# A nanobody against a DUF7455 domain

The surface covered by this nanobody, on a DUF7455 domain-containing protein from Actinomycetota, combined largely hydrophobic strands, an adjoining helical face and loops carrying charged and polar side chains. All structures and outcomes here were computed, and none was measured in an assay.

Target sequence: MTENLLLTSSPLSALDRCDRCGAQAYVRAVMANGFELLFCAHHAKKYQDGLASTAARIDDETERLSAESTAK

Starting nanobody: EVQLQESGGGLVQAGGSLRLSCAASGSGLIILLGGWYRQAPGKQREVVAVIKDESNIGYVDSVKGRFTISRDNAKNTVYLQMNSLKPEDTAVYYCNVLTVTSGLYLEWGKGTLVTVSS

The two are predicted to dock like this:
Amino acid sequence: MTENLLLTSSPLSALDRCDRCGAQAYVRAVMANGFELLFCAHHAKKYQDGLASTAARIDDETERLSAESTAK
Amino acid sequence: EVQLQESGGGLVQAGGSLRLSCAASGSGLIILLGGWYRQAPGKQREVVAVIKDESNIGYVDSVKGRFTISRDNAKNTVYLQMNSLKPEDTAVYYCNVLTVTSGLYLEWGKGTLVTVSS
Repeated sequence: MTENLLLTSSPLSALDRCDRCGAQAYVRAVMANGFELLFCAHHAKKYQDGLASTAARIDDETERLSAESTAK
Repeated sequence: EVQLQESGGGLVQAGGSLRLSCAASGSGLIILLGGWYRQAPGKQREVVAVIKDESNIGYVDSVKGRFTISRDNAKNTVYLQMNSLKPEDTAVYYCNVLTVTSGLYLEWGKGTLVTVSS
């Protein structure tokens, strides 16, 4: 049986770093082989077409970036 | 464009060892994920090993303890060290890499045959 890959994923935090550049990650790409790649908002946008065609699931938390920038 | 060159396959006796190499070439290329897959005659292609970095490596259960995946970022090369080979390891082995240049791409090698005789 295929393992359930939709186990509750922890929300991304400041400790989660973009695999391309090391900045804070806001997007998780879960690949078909079960491995995860993490991206900052910039690189997630830059690679969005490739991620859409290759990832099994994309968890996009970039709304947290907007909420954080407007928080007082 | 990314080009993949696989090498290291061949015929080997059971209990022997082989080291597969997959060299990626392309301007400004970075490998984010490297992997080795295999397909035996009449079977579906299966994952053998995947590497993100030294702390993020996975193996299919049947090769744990015998195979080691590694990578050399300076050479943009992914390796599979195969020890204690068994006849059931006979397959075409395919390199698969997720790379970034100006975009993000998934690339497959052409495959290299590994035959393990008893």

Numbering is sequential along each chain and follows no antibody scheme. Each design was compared with the parent sequence, meaning the best one up to that point.

## The strands and the helical face

The first mutation, L32R, replaced a CDR1 leucine that rested on target L37 and F39. Computed binding went down sharply. No reliable pose emerged, probably because this hydrophobic patch offered a poor home for a charge.

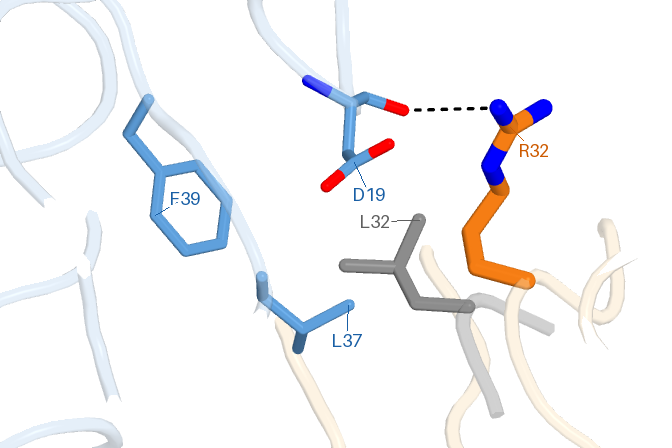
L32R beside target D19, L37 and F39, with the old side chain gray, the new one orange and target residues blue. Each close-up shows one of several predicted models, with close polar atoms joined by dashes; the text counts only contacts that most of the models share.

T101P altered a CDR3 threonine that only grazed target K46 and Y47. The design came out behind in the prediction. Backbone hydrogen bonds to both residues appeared, but binder L33 lost target L37. Proline may have constrained the loop at a cost elsewhere.

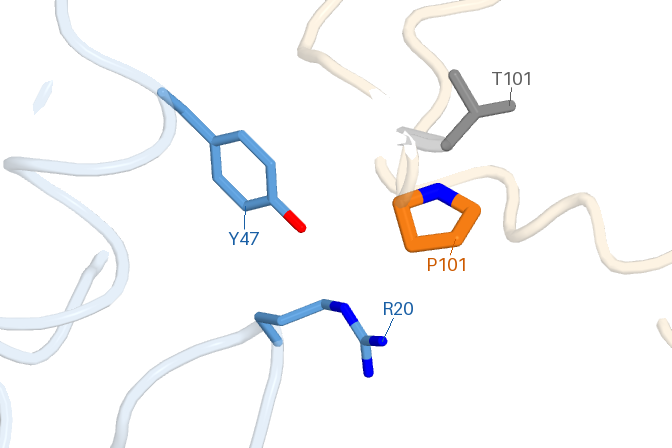
T101P with target R20 and Y47.

L104E and L106Y changed two CDR3 leucines, the former lying against target Y47, G50 and L51, the latter against T54. The pair was predicted to destabilize the complex severely. The nanobody could not be placed with confidence. Burying glutamate against the helix was a plausible cause, although the tyrosine may have contributed.

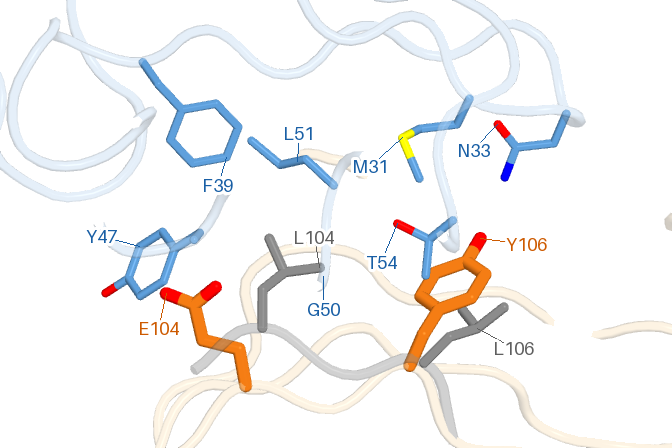
L104E and L106Y overlaid on the parent's pose, near target Y47, G50, L51 and T54.

L106E, made alone, again replaced the leucine on target T54. This design was expected to be a stronger binder and became the parent sequence. Glutamate hardly reached T54, so contacts did not explain the gain; a charged group may simply have suited the edge of the interface.

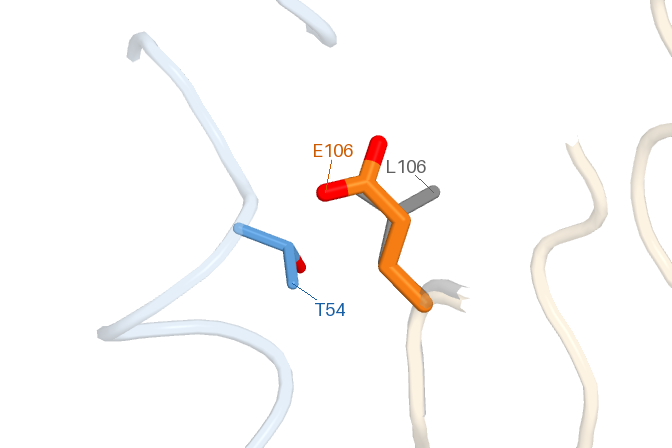
L106E with target T54.

L98F enlarged a CDR3 residue that met target M31 and T54. Computed binding stayed about level, and the mutation was not kept. Phenylalanine had the same partners, suggesting room for a ring but no reward for it.

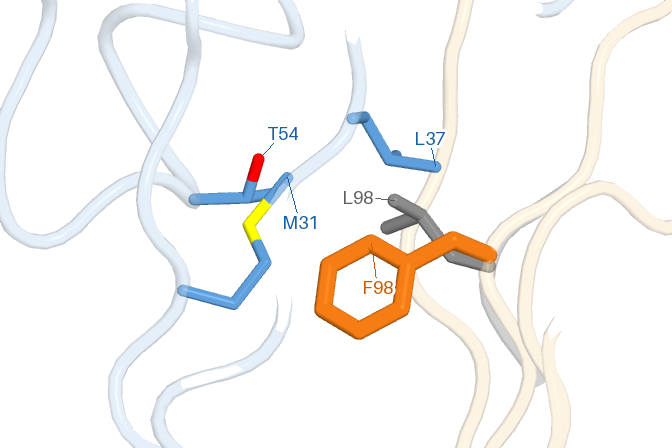
L98F with target M31, L37 and T54.

L33S replaced a CDR1 leucine on target F35 and L37, while L104I reshaped the leucine on target Y47, G50 and L51. The design fell far behind in the prediction. The pose shifted, bringing binder V47 and V50 against target L5. Serine retained only F35; isoleucine met target F39, Y47 and L51, with a backbone hydrogen bond to T54. Either lost hydrophobic bulk or altered branching could have unseated the nanobody.

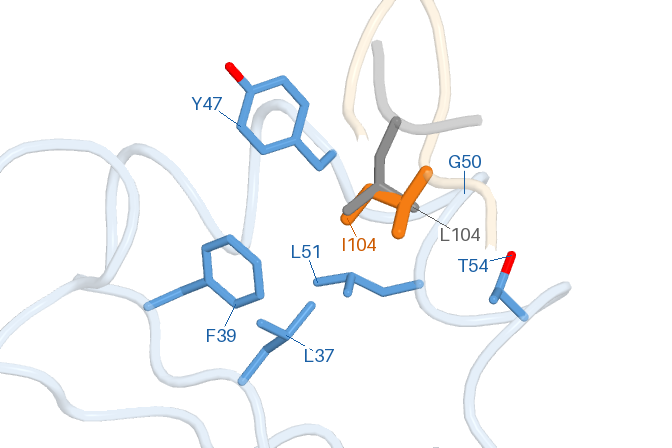
L104I with target L37, F39, Y47, G50, L51 and T54.

I57V shortened a CDR2 residue that skimmed target F35, and L104Y put a ring in place of the leucine on the helical face. The result was expected to be a weaker binder. Valine remained peripheral. Tyrosine added target L37 and T54, hydrogen bonding to the latter, while binder K52 lost L37 and binder L98 lost T54. Accommodating the hydroxyl may have been costly, but neither mutation was isolated.

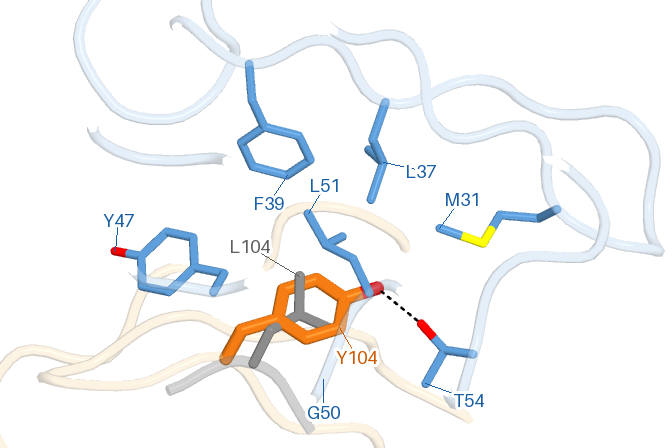
L104Y with target L37, Y47, G50, L51 and T54 among its neighbors.

## The strands and neighboring loops

V50Y enlarged the CDR2 valine that sat on target N33 and F35. It was predicted to destabilize the complex. Tyrosine kept both partners, but framework Y37 lost its hydrogen bond to target N33, and binder L32 lost target L37. The ring probably crowded this corner.

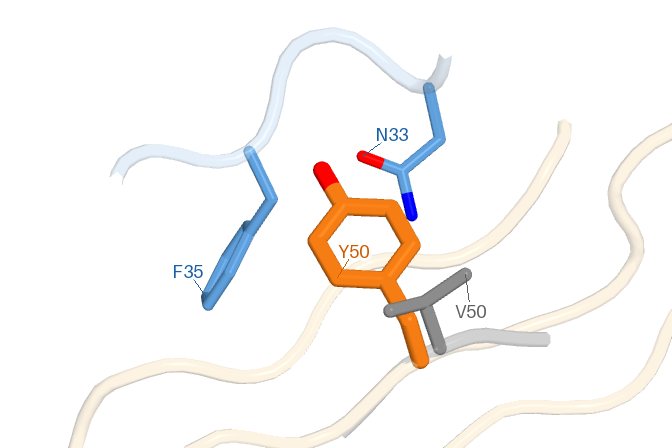
V50Y with target N33 and F35.

L32F exchanged the leucine on target L37 and F39 for an aromatic residue. Computed binding went down. Phenylalanine also reached target D19 and R20, while binder I30 lost R20. Together with the arginine result, this suggested that both size and hydrophobicity mattered here.

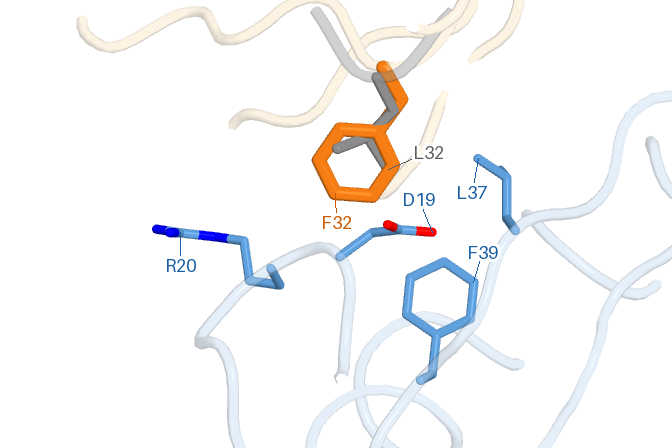
L32F with target D19, R20, L37 and F39.

## CDR3 around the target helix

T101H replaced the threonine at the fringe of target K46 and Y47. The design came out roughly even in the prediction and was not carried forward. Histidine was just as distant, consistent with an exposed position where backbone shape mattered more than the side chain.

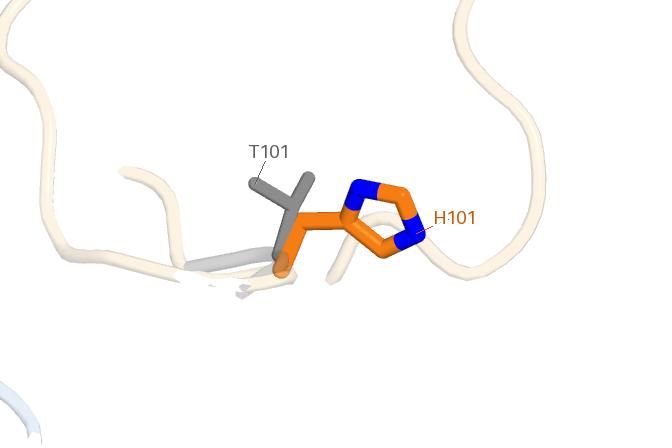
T101H, with no target residue close enough to be drawn.

I57T changed the isoleucine near target F35, and V100W changed a CDR3 valine that leaned on target Y47. This was expected to be a much weaker binder. No dependable pose was found. Tryptophan may have been too large for the space beside Y47, though the threonine's share was unknown.

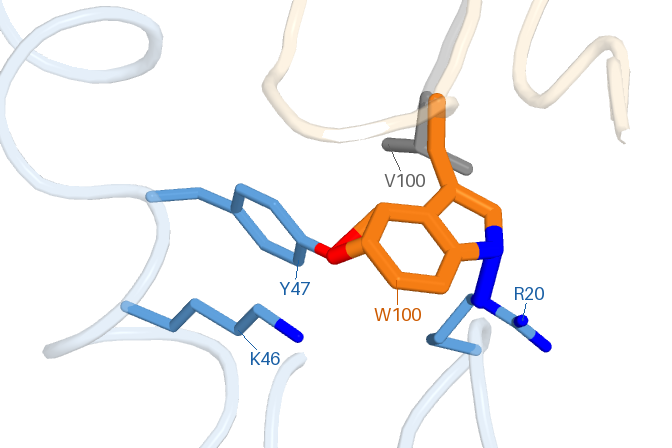
V100W with target R20, K46 and Y47.

L104V trimmed the leucine covering target Y47, G50 and L51. The design came out behind in the prediction. Valine touched the same residues but, being shorter, probably filled the space less well.

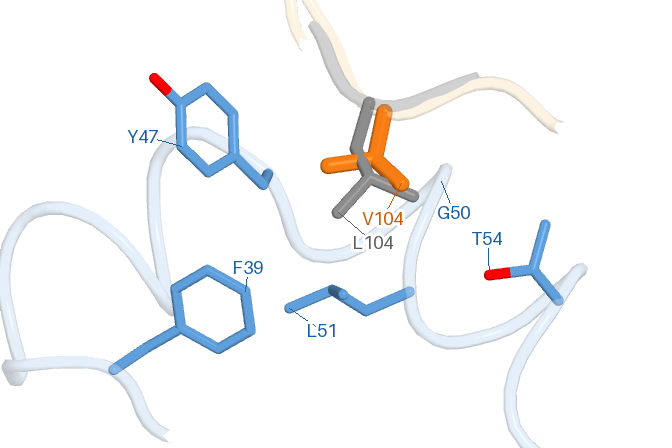
L104V with target F39, Y47, G50, L51 and T54.

S102F replaced a CDR3 serine that scarcely met target K46 and Y47. Computed binding was essentially unchanged, and the parent sequence stood. The ring found no new partner, presumably because it faced solvent, and binder I30 lost target R20.

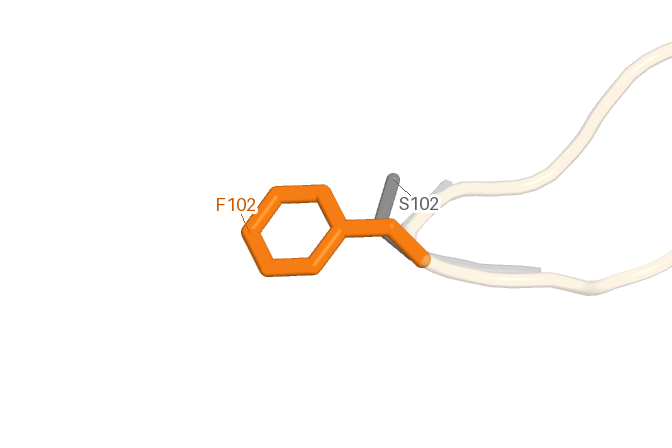
S102F, with no target residue near enough to be shown.

S102D changed that same peripheral serine, alongside L104F at the leucine on target Y47, G50 and L51. Together they were predicted to stabilize the complex, and both entered the parent sequence. Phenylalanine kept the leucine's partners and added target L37, F39 and T54, bridging strand and helix. Binder E106 took over from binder L98 against T54. The ring may have filled this space without tyrosine's polar tip. Aspartate made little contact but could have benefited from nearby target K46, so the credit could not be divided.

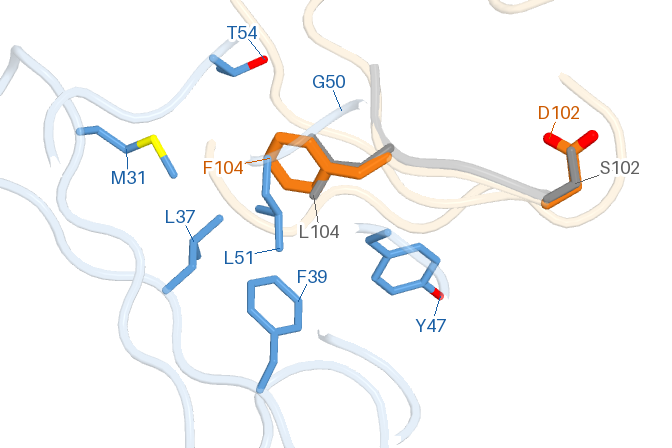
L104F, made with S102D, among target L37, F39, Y47, G50, L51 and T54.

G103T added a side chain to a CDR3 glycine that brushed target Y47. Computed binding dropped. Threonine gained no contact, and binder F104 lost target F39. Glycine's flexibility probably helped the loop seat that ring.

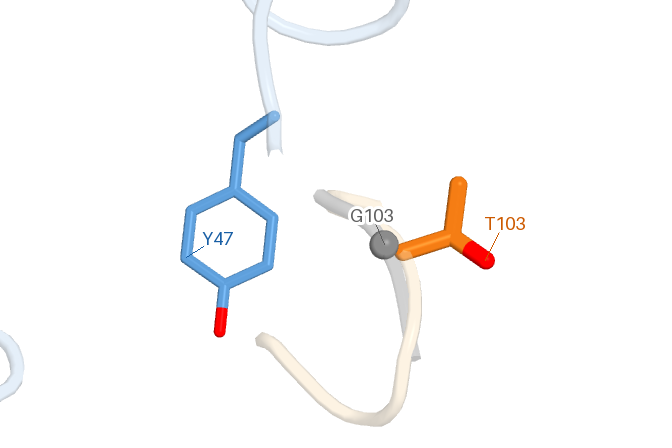
G103T with target Y47.

V100T, at the valine on target Y47, was combined with G103T at the glycine bordering it. The design came out far behind in the prediction. Binder T100 kept Y47 and hydrogen bonded to target R20, T103 stayed marginal, and binder E106 lost target T54. Since the loss exceeded that of G103T alone, the new hydrogen bond apparently did not repay the added polarity at position 100.

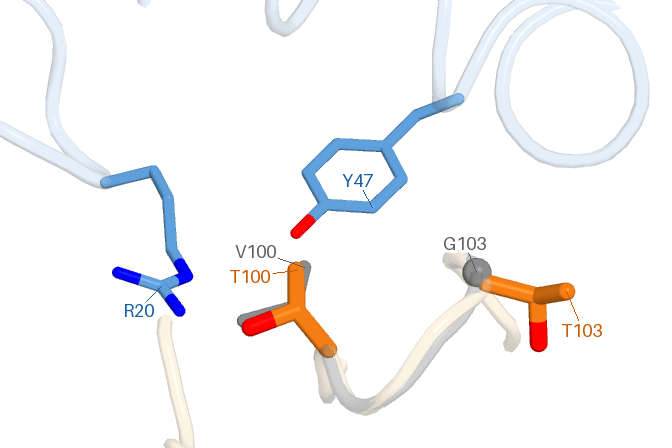
V100T and G103T with target R20 and Y47.

## The whole interface

The best design carried S102D, L104F and L106E. It was expected to be a stronger binder than the starting nanobody, and its interface was modelled with confidence.

Final nanobody: EVQLQESGGGLVQAGGSLRLSCAASGSGLIILLGGWYRQAPGKQREVVAVIKDESNIGYVDSVKGRFTISRDNAKNTVYLQMNSLKPEDTAVYYCNVLTVTDGFYEEWGKGTLVTVSS

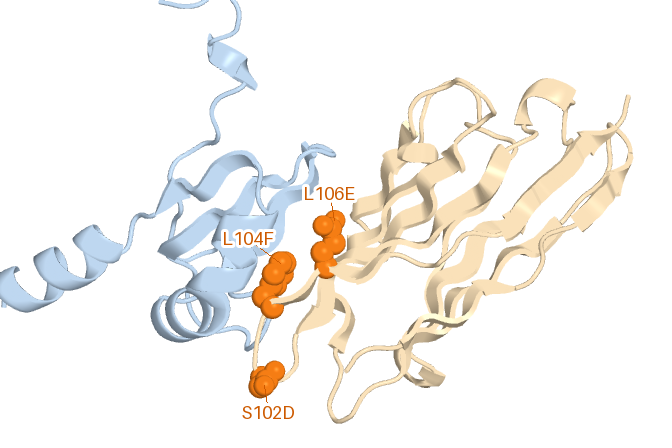
The final complex, with the target pale blue, the binder pale orange and side chains that differ from the start as orange spheres.

The predictions favored hydrophobic side chains sized to each site. Binder F104 spanned target L37, F39, Y47, G50, L51 and T54. Leucines at binder positions 32, 33 and 98 covered the strands, and compact valines at 50 and 100 met target F35 and Y47, respectively. Binder K52 formed a salt bridge with target D19 and a hydrogen bond to the E36 backbone, while binder Y37 hydrogen bonded to target N33; neither binder residue was varied.

At the edge, the predictions favored glutamate at binder position 106, accepted aspartate at 102 and preferred glycine to threonine at 103. They argued against charge on the hydrophobic patch, rings at 32 or 50, proline at 101, a smaller residue at 104 and, less certainly, bulk or polarity at 100. Extra contacts or hydrogen bonds alone were a poor guide to computed binding.